A nanobody against a Burkholderia Xre/MbcA/ParS-like antitoxin

The nanobody covered a patch of helices and loops where aromatic and aliphatic side chains lay among lysines and accessible backbone groups. This surface belonged to an antitoxin Xre/MbcA/ParS-like toxin-binding domain-containing protein from Burkholderia.

Target sequence: MIELEQYYGGDESWEKFSSLFSKYIDLPEVKELAADLNGHIDLAYTIYWVAGPKSAKKWIDSNVPALDGIRPVDCVNDPELVKRLRECLMRMPS

Starting nanobody: QVQLQESGGGLVQPGGSLRLSCAASGFTVEDSSMSWVRQAPGEGREWVSGIVGIEGLTDYADSVKGRFTIARDNVKNTLYLLMDSLKSDDTAVYYCAKGELVEDDDQYHLGYSWGQGTQVTVSS

All structures and binding outcomes were computed rather than measured. Residues are numbered sequentially along each chain, not by an antibody scheme.

At the start, the binder's CDR2 loop lay against target K23, Y24, L27, Y48 and W49, while CDR3 reached across target V50, A51, W59, N63 and M92. Each trial made one swap in the current lead, the best design up to that point.

Trial 1. The binder with S33→W in CDR1 was predicted to bind less avidly than the starting design. Serine had hydrogen-bonded to the backbone of target W49. The variant could not be placed reliably, but a bulky indole would plausibly forfeit that bond and crowd the site.

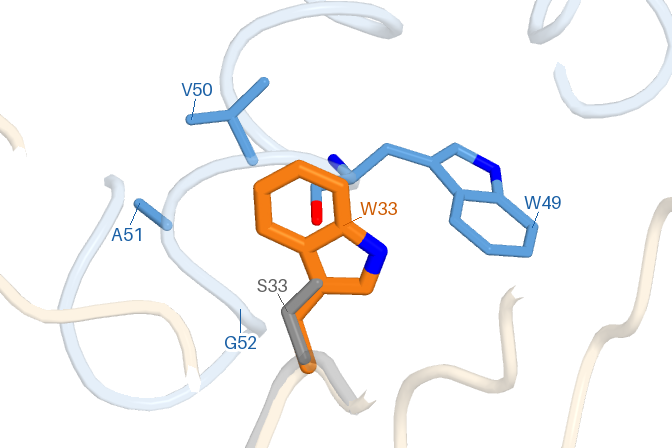
S33→W laid onto the earlier pose, with the old side chain gray, the new one orange, and target W49, V50, A51 and G52 blue. Each close-up shows one of several predicted models, with close polar atoms joined by dashes; only those that persist from model to model count as bonds in the text.

Trial 2. Per the model, Y108→H in CDR3 probably lowered affinity. Tyrosine had rested against target K58 and S62, its backbone hydrogen-bonding to target W59 and N63. No dependable structure emerged, though the smaller, more polar histidine may have packed less well.

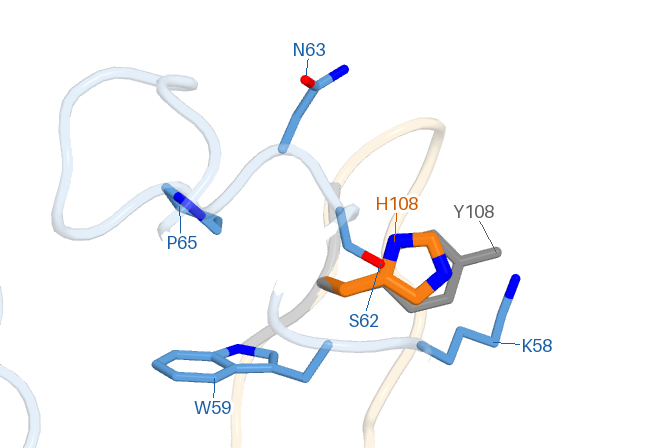
Y108→H beside target K58, W59, S62 and N63.

Trial 3. The predicted affinity of the CDR3 variant L101→W came out behind the current lead's. Leucine had fitted against target S55, K58 and W59. Tryptophan may have been too large for that space, although its placement was uncertain.

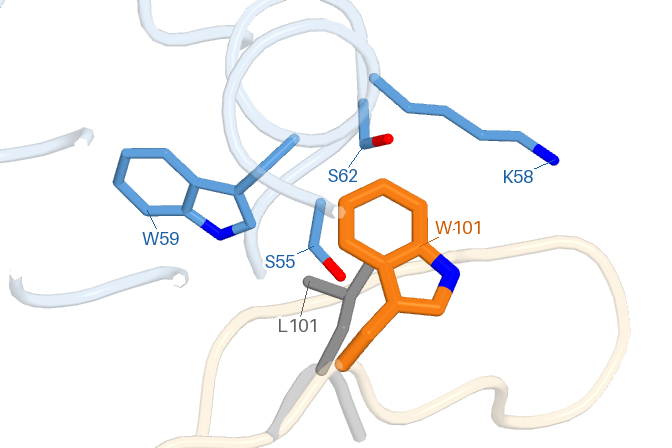
L101→W near target S55, K58 and W59.

Trial 4. With T58→W in CDR2, the binder was expected to bind about as avidly as the current lead, which stayed. Threonine had bonded to target Y24 through its backbone, which might explain the tolerance, but the variant's geometry remained in doubt.

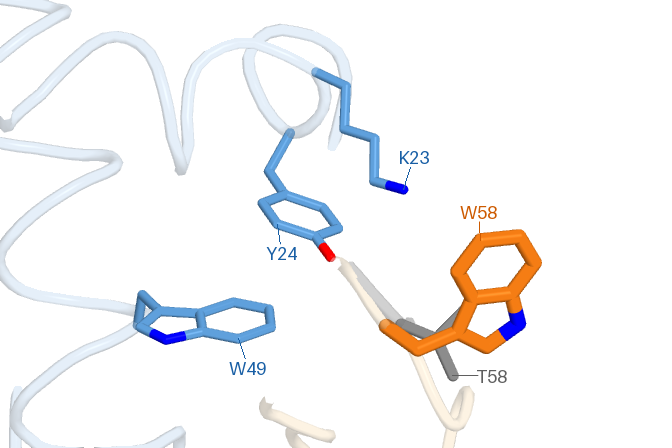
T58→W with target K23, Y24 and W49.

Trial 5. In the model, L101→V left affinity essentially unaltered and was not adopted. Valine kept target S55 and W59 and exchanged K58 for A51, while binder V52 gained target P53. The gains and the loss apparently balanced.

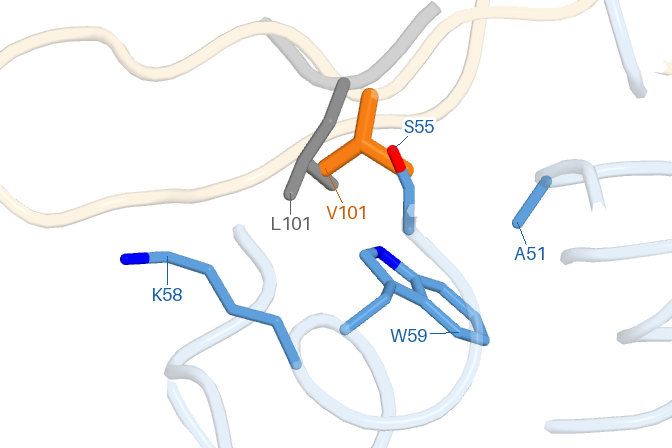
L101→V among target A51, S55, K58 and W59.

Trial 6. The computed affinity of Y112→W in CDR3 came out about even, so tyrosine remained. It had packed against target M92, whereas tryptophan only grazed M92 and P93. The larger ring thus brought no closer fit.

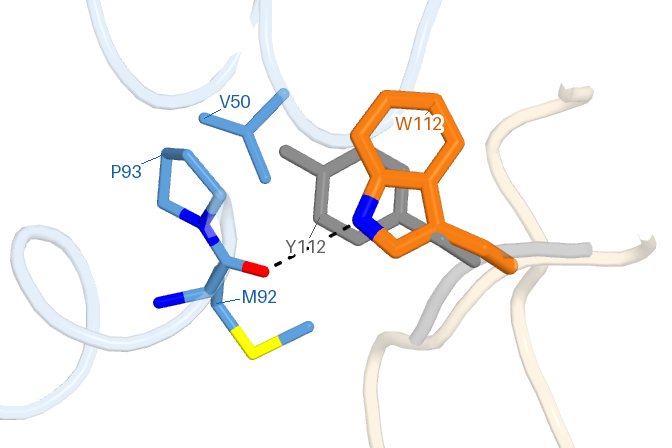
Y112→W beside target M92 and P93.

Trial 7. The binder with G99→N in CDR3 was predicted to bind more avidly and became the current lead. Glycine had scarcely reached target V50; asparagine hydrogen-bonded to the backbone of both W49 and V50. Nearby, binder V52 gained target Y24 and P53, binder E55 replaced L57 against target L27, and binder D59 lost its packing against target K23 but kept their salt bridge. The amide's pairing with the target backbone was the likeliest source of the gain.

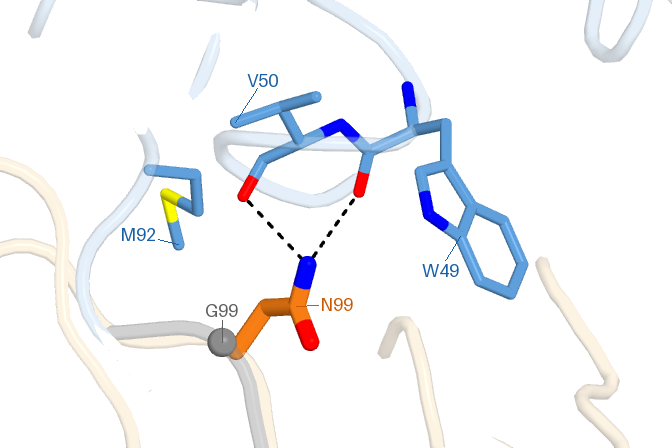
G99→N with target W49, V50 and M92.

Trial 8. Per the model, D59→W in CDR2 probably boosted affinity greatly, and it was carried forward. The salt bridge to target K23 gave way to packing against target L20, F21 and W49. Binder S35 also met target W49, and binder L57 regained target L27. Burying an indole in this hydrophobic cluster seemed worth much more than an ion pair competing with water.

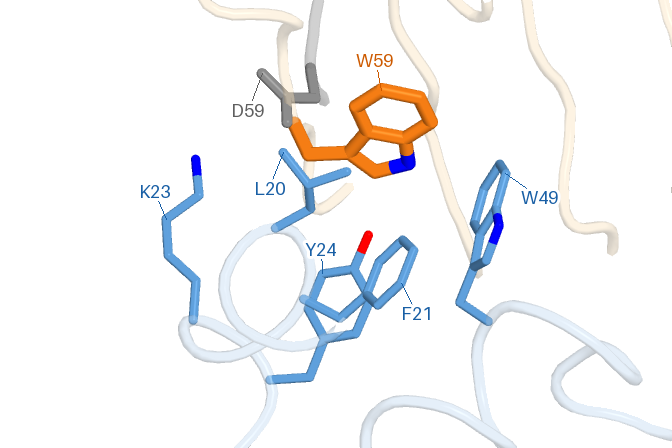
D59→W near target L20, F21, K23 and W49.

Trial 9. The modelled affinity of T58→V came out level with the current lead's, and threonine stayed. Both residues made the same backbone hydrogen bond, by now to target K23, suggesting that the threonine hydroxyl contributed little.

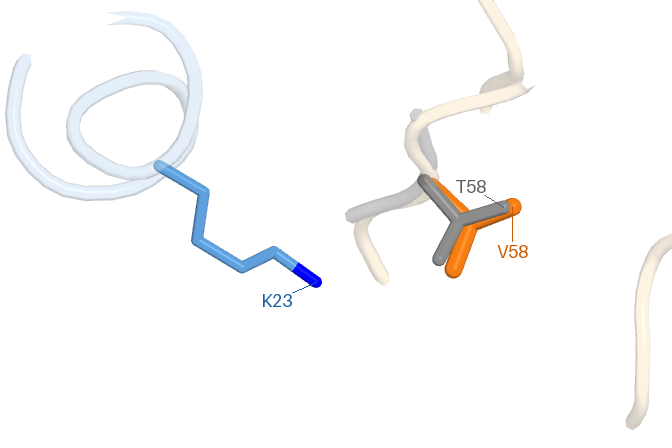
T58→V beside target K23.

Trial 10. With L110→I in CDR3, the binder was expected to bind far less avidly. Both isomers touched target V50, A51, W59 and M92, so the contacts did not explain the loss. Branching closer to the backbone may have strained the fit.

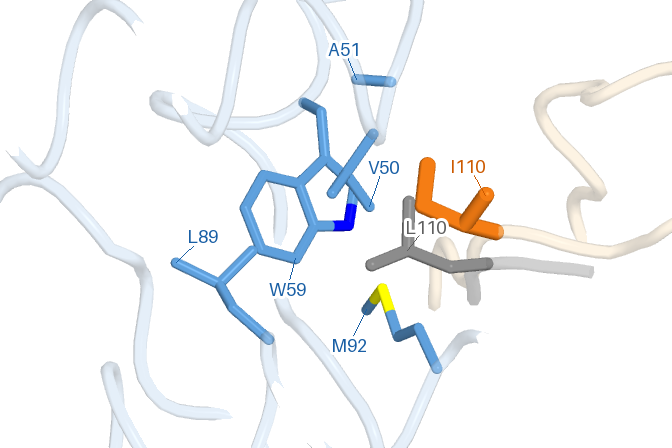
L110→I among target V50, A51, W59 and M92.

Trial 11. The model suggested that Y108→M did not appreciably alter affinity, and it was set aside. Methionine preserved the packing against target K58 and S62 and the backbone bond to N63. The bond to target W59 disappeared, perhaps offset by a new salt bridge from binder E103 to target K58.

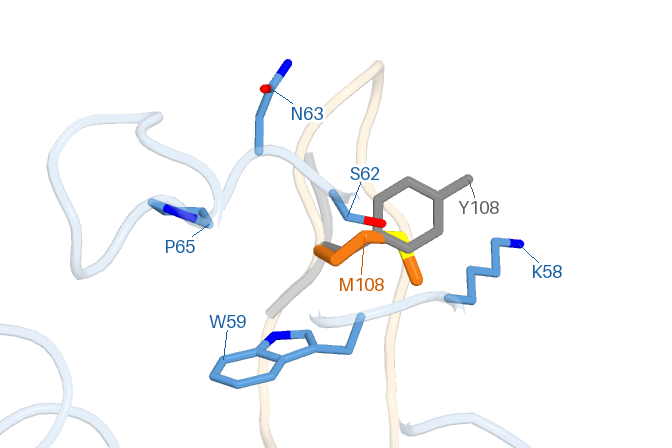
Y108→M with target K58, W59, S62 and N63.

Trial 12. The predicted affinity of L101→V, now alongside binder N99 and W59, came out ahead, making this variant the current lead. Valine added target A51 to leucine's contacts with S55 and W59, and binder D106 gained backbone and side-chain hydrogen bonds to target N63. Unlike in trial 5, leucine had no contact with target K58 to surrender, which may explain the different outcome.

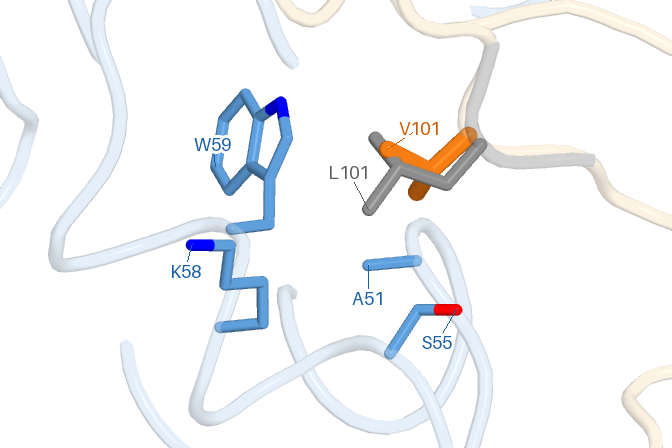
L101→V beside target A51, S55 and W59.

Trial 13. The binder with H109→E in CDR3 was predicted to bind about as avidly as the current lead, so histidine was retained. Either side chain leaned on target P65, a contact seemingly indifferent to the added charge.

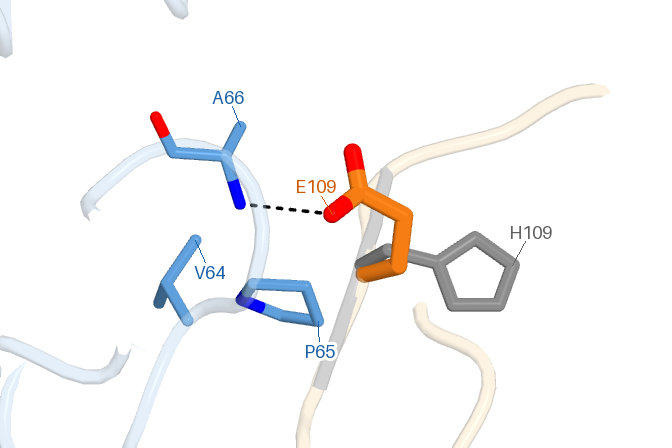
H109→E near target V64, P65 and A66.

Trial 14. Per the model, D106→S in CDR3 probably made little difference to affinity, and aspartate stayed. Serine lost both hydrogen bonds to target N63 and merely brushed it. This cast doubt on those bonds as the reason for the gain in trial 12.

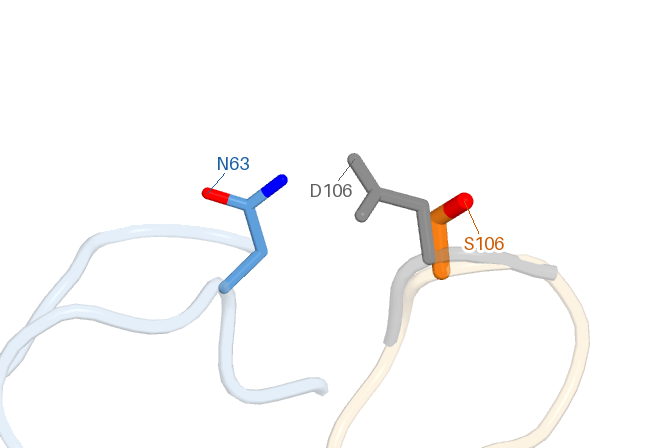
D106→S beside target N63.

Trial 15. The computed affinity of N99→Y came out far behind. Tyrosine lay against target W49 but lost asparagine's bonds to the W49 and V50 backbone. Binder S35, V52 and E55 lost contact with target W49, Y48 and L27, respectively, while framework W47 of the binder gained target F17 and M92. The ring appeared to disturb its neighbours as well as remove a polar anchor.

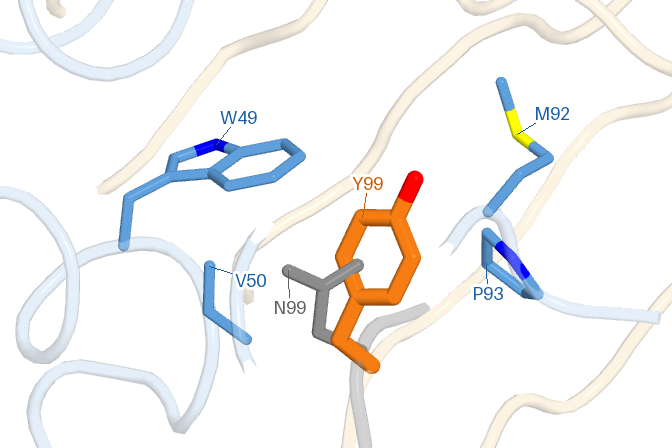
N99→Y with target W49, V50, M92 and P93.

Trial 16. With Y108→M, now beside binder V101, the nanobody was expected to bind about as avidly as the current lead, which again stood. As before, the bond to target W59 gave way to a salt bridge between binder E103 and target K58. Binder W47 also left target P93, and binder D106 lost one bond to target N63. Methionine's retained packing against target K58 and S62 suggested that a ring was not essential.

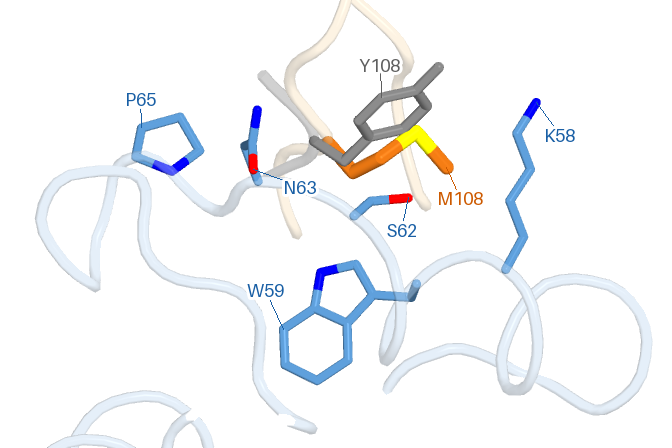
Y108→M near target K58, W59, S62 and N63.

Trial 17. In the model, L110→D lowered affinity sharply. Leucine had nestled against target V50, A51 and W59. The variant gave no trustworthy pose, but stripping water from a carboxylate among such nonpolar neighbours would probably be costly.

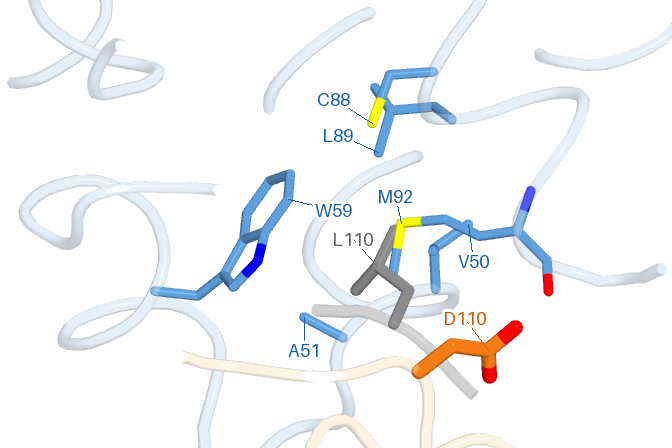
L110→D among target V50, A51, W59 and M92.

Trial 18. The predicted affinity of N99→D came out far behind the current lead's, with no reliable binding geometry. Aspartate resembles asparagine in shape but lacks its donor group, so it probably could not sustain the hydrogen bonds to the backbone of target W49 and V50.

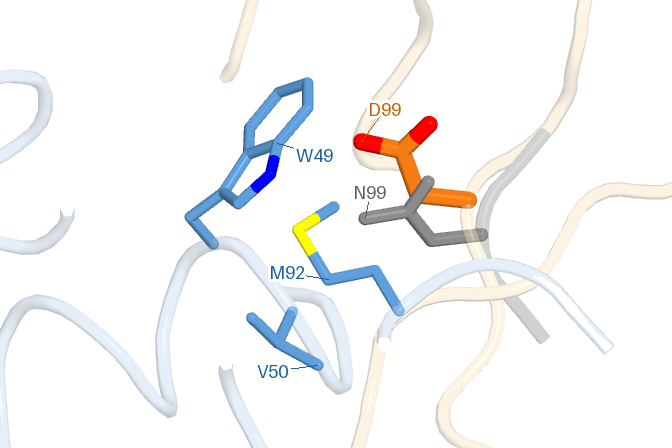
N99→D laid onto the earlier pose, with target W49, V50 and M92.

The best design overall combined G99→N, D59→W and L101→V, and was predicted, in a confidently modelled complex, to bind far better than the start.

Final nanobody: QVQLQESGGGLVQPGGSLRLSCAASGFTVEDSSMSWVRQAPGEGREWVSGIVGIEGLTWYADSVKGRFTIARDNVKNTLYLLMDSLKSDDTAVYYCAKNEVVEDDDQYHLGYSWGQGTQVTVSS

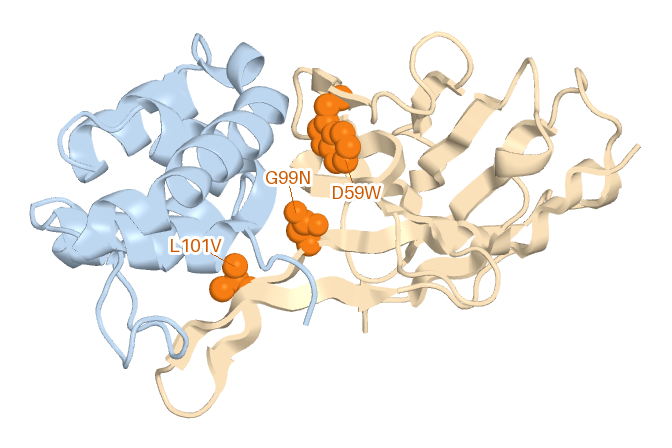
The whole final complex, with the target pale blue, the binder pale orange and the side chains changed from the start as orange spheres.

The predictions favored a binder that gripped the region around target W49 in two ways: tryptophan at binder 59 against target L20, F21 and W49, and compact, neutral hydrogen-bonding residues, binder S33 and N99, against the backbone. They also favored leucine at binder 110 against target V50, A51 and W59, and a modest aliphatic residue at 101, where valine's advantage depended on the other swaps. Binder 108 accepted tyrosine or methionine, while the swaps tried at 58, 106, 109 and 112 changed little. The predictions argued against large rings at binder 33, 99 and 101, histidine at 108, aspartate at 99 or 110, and even isoleucine at 110.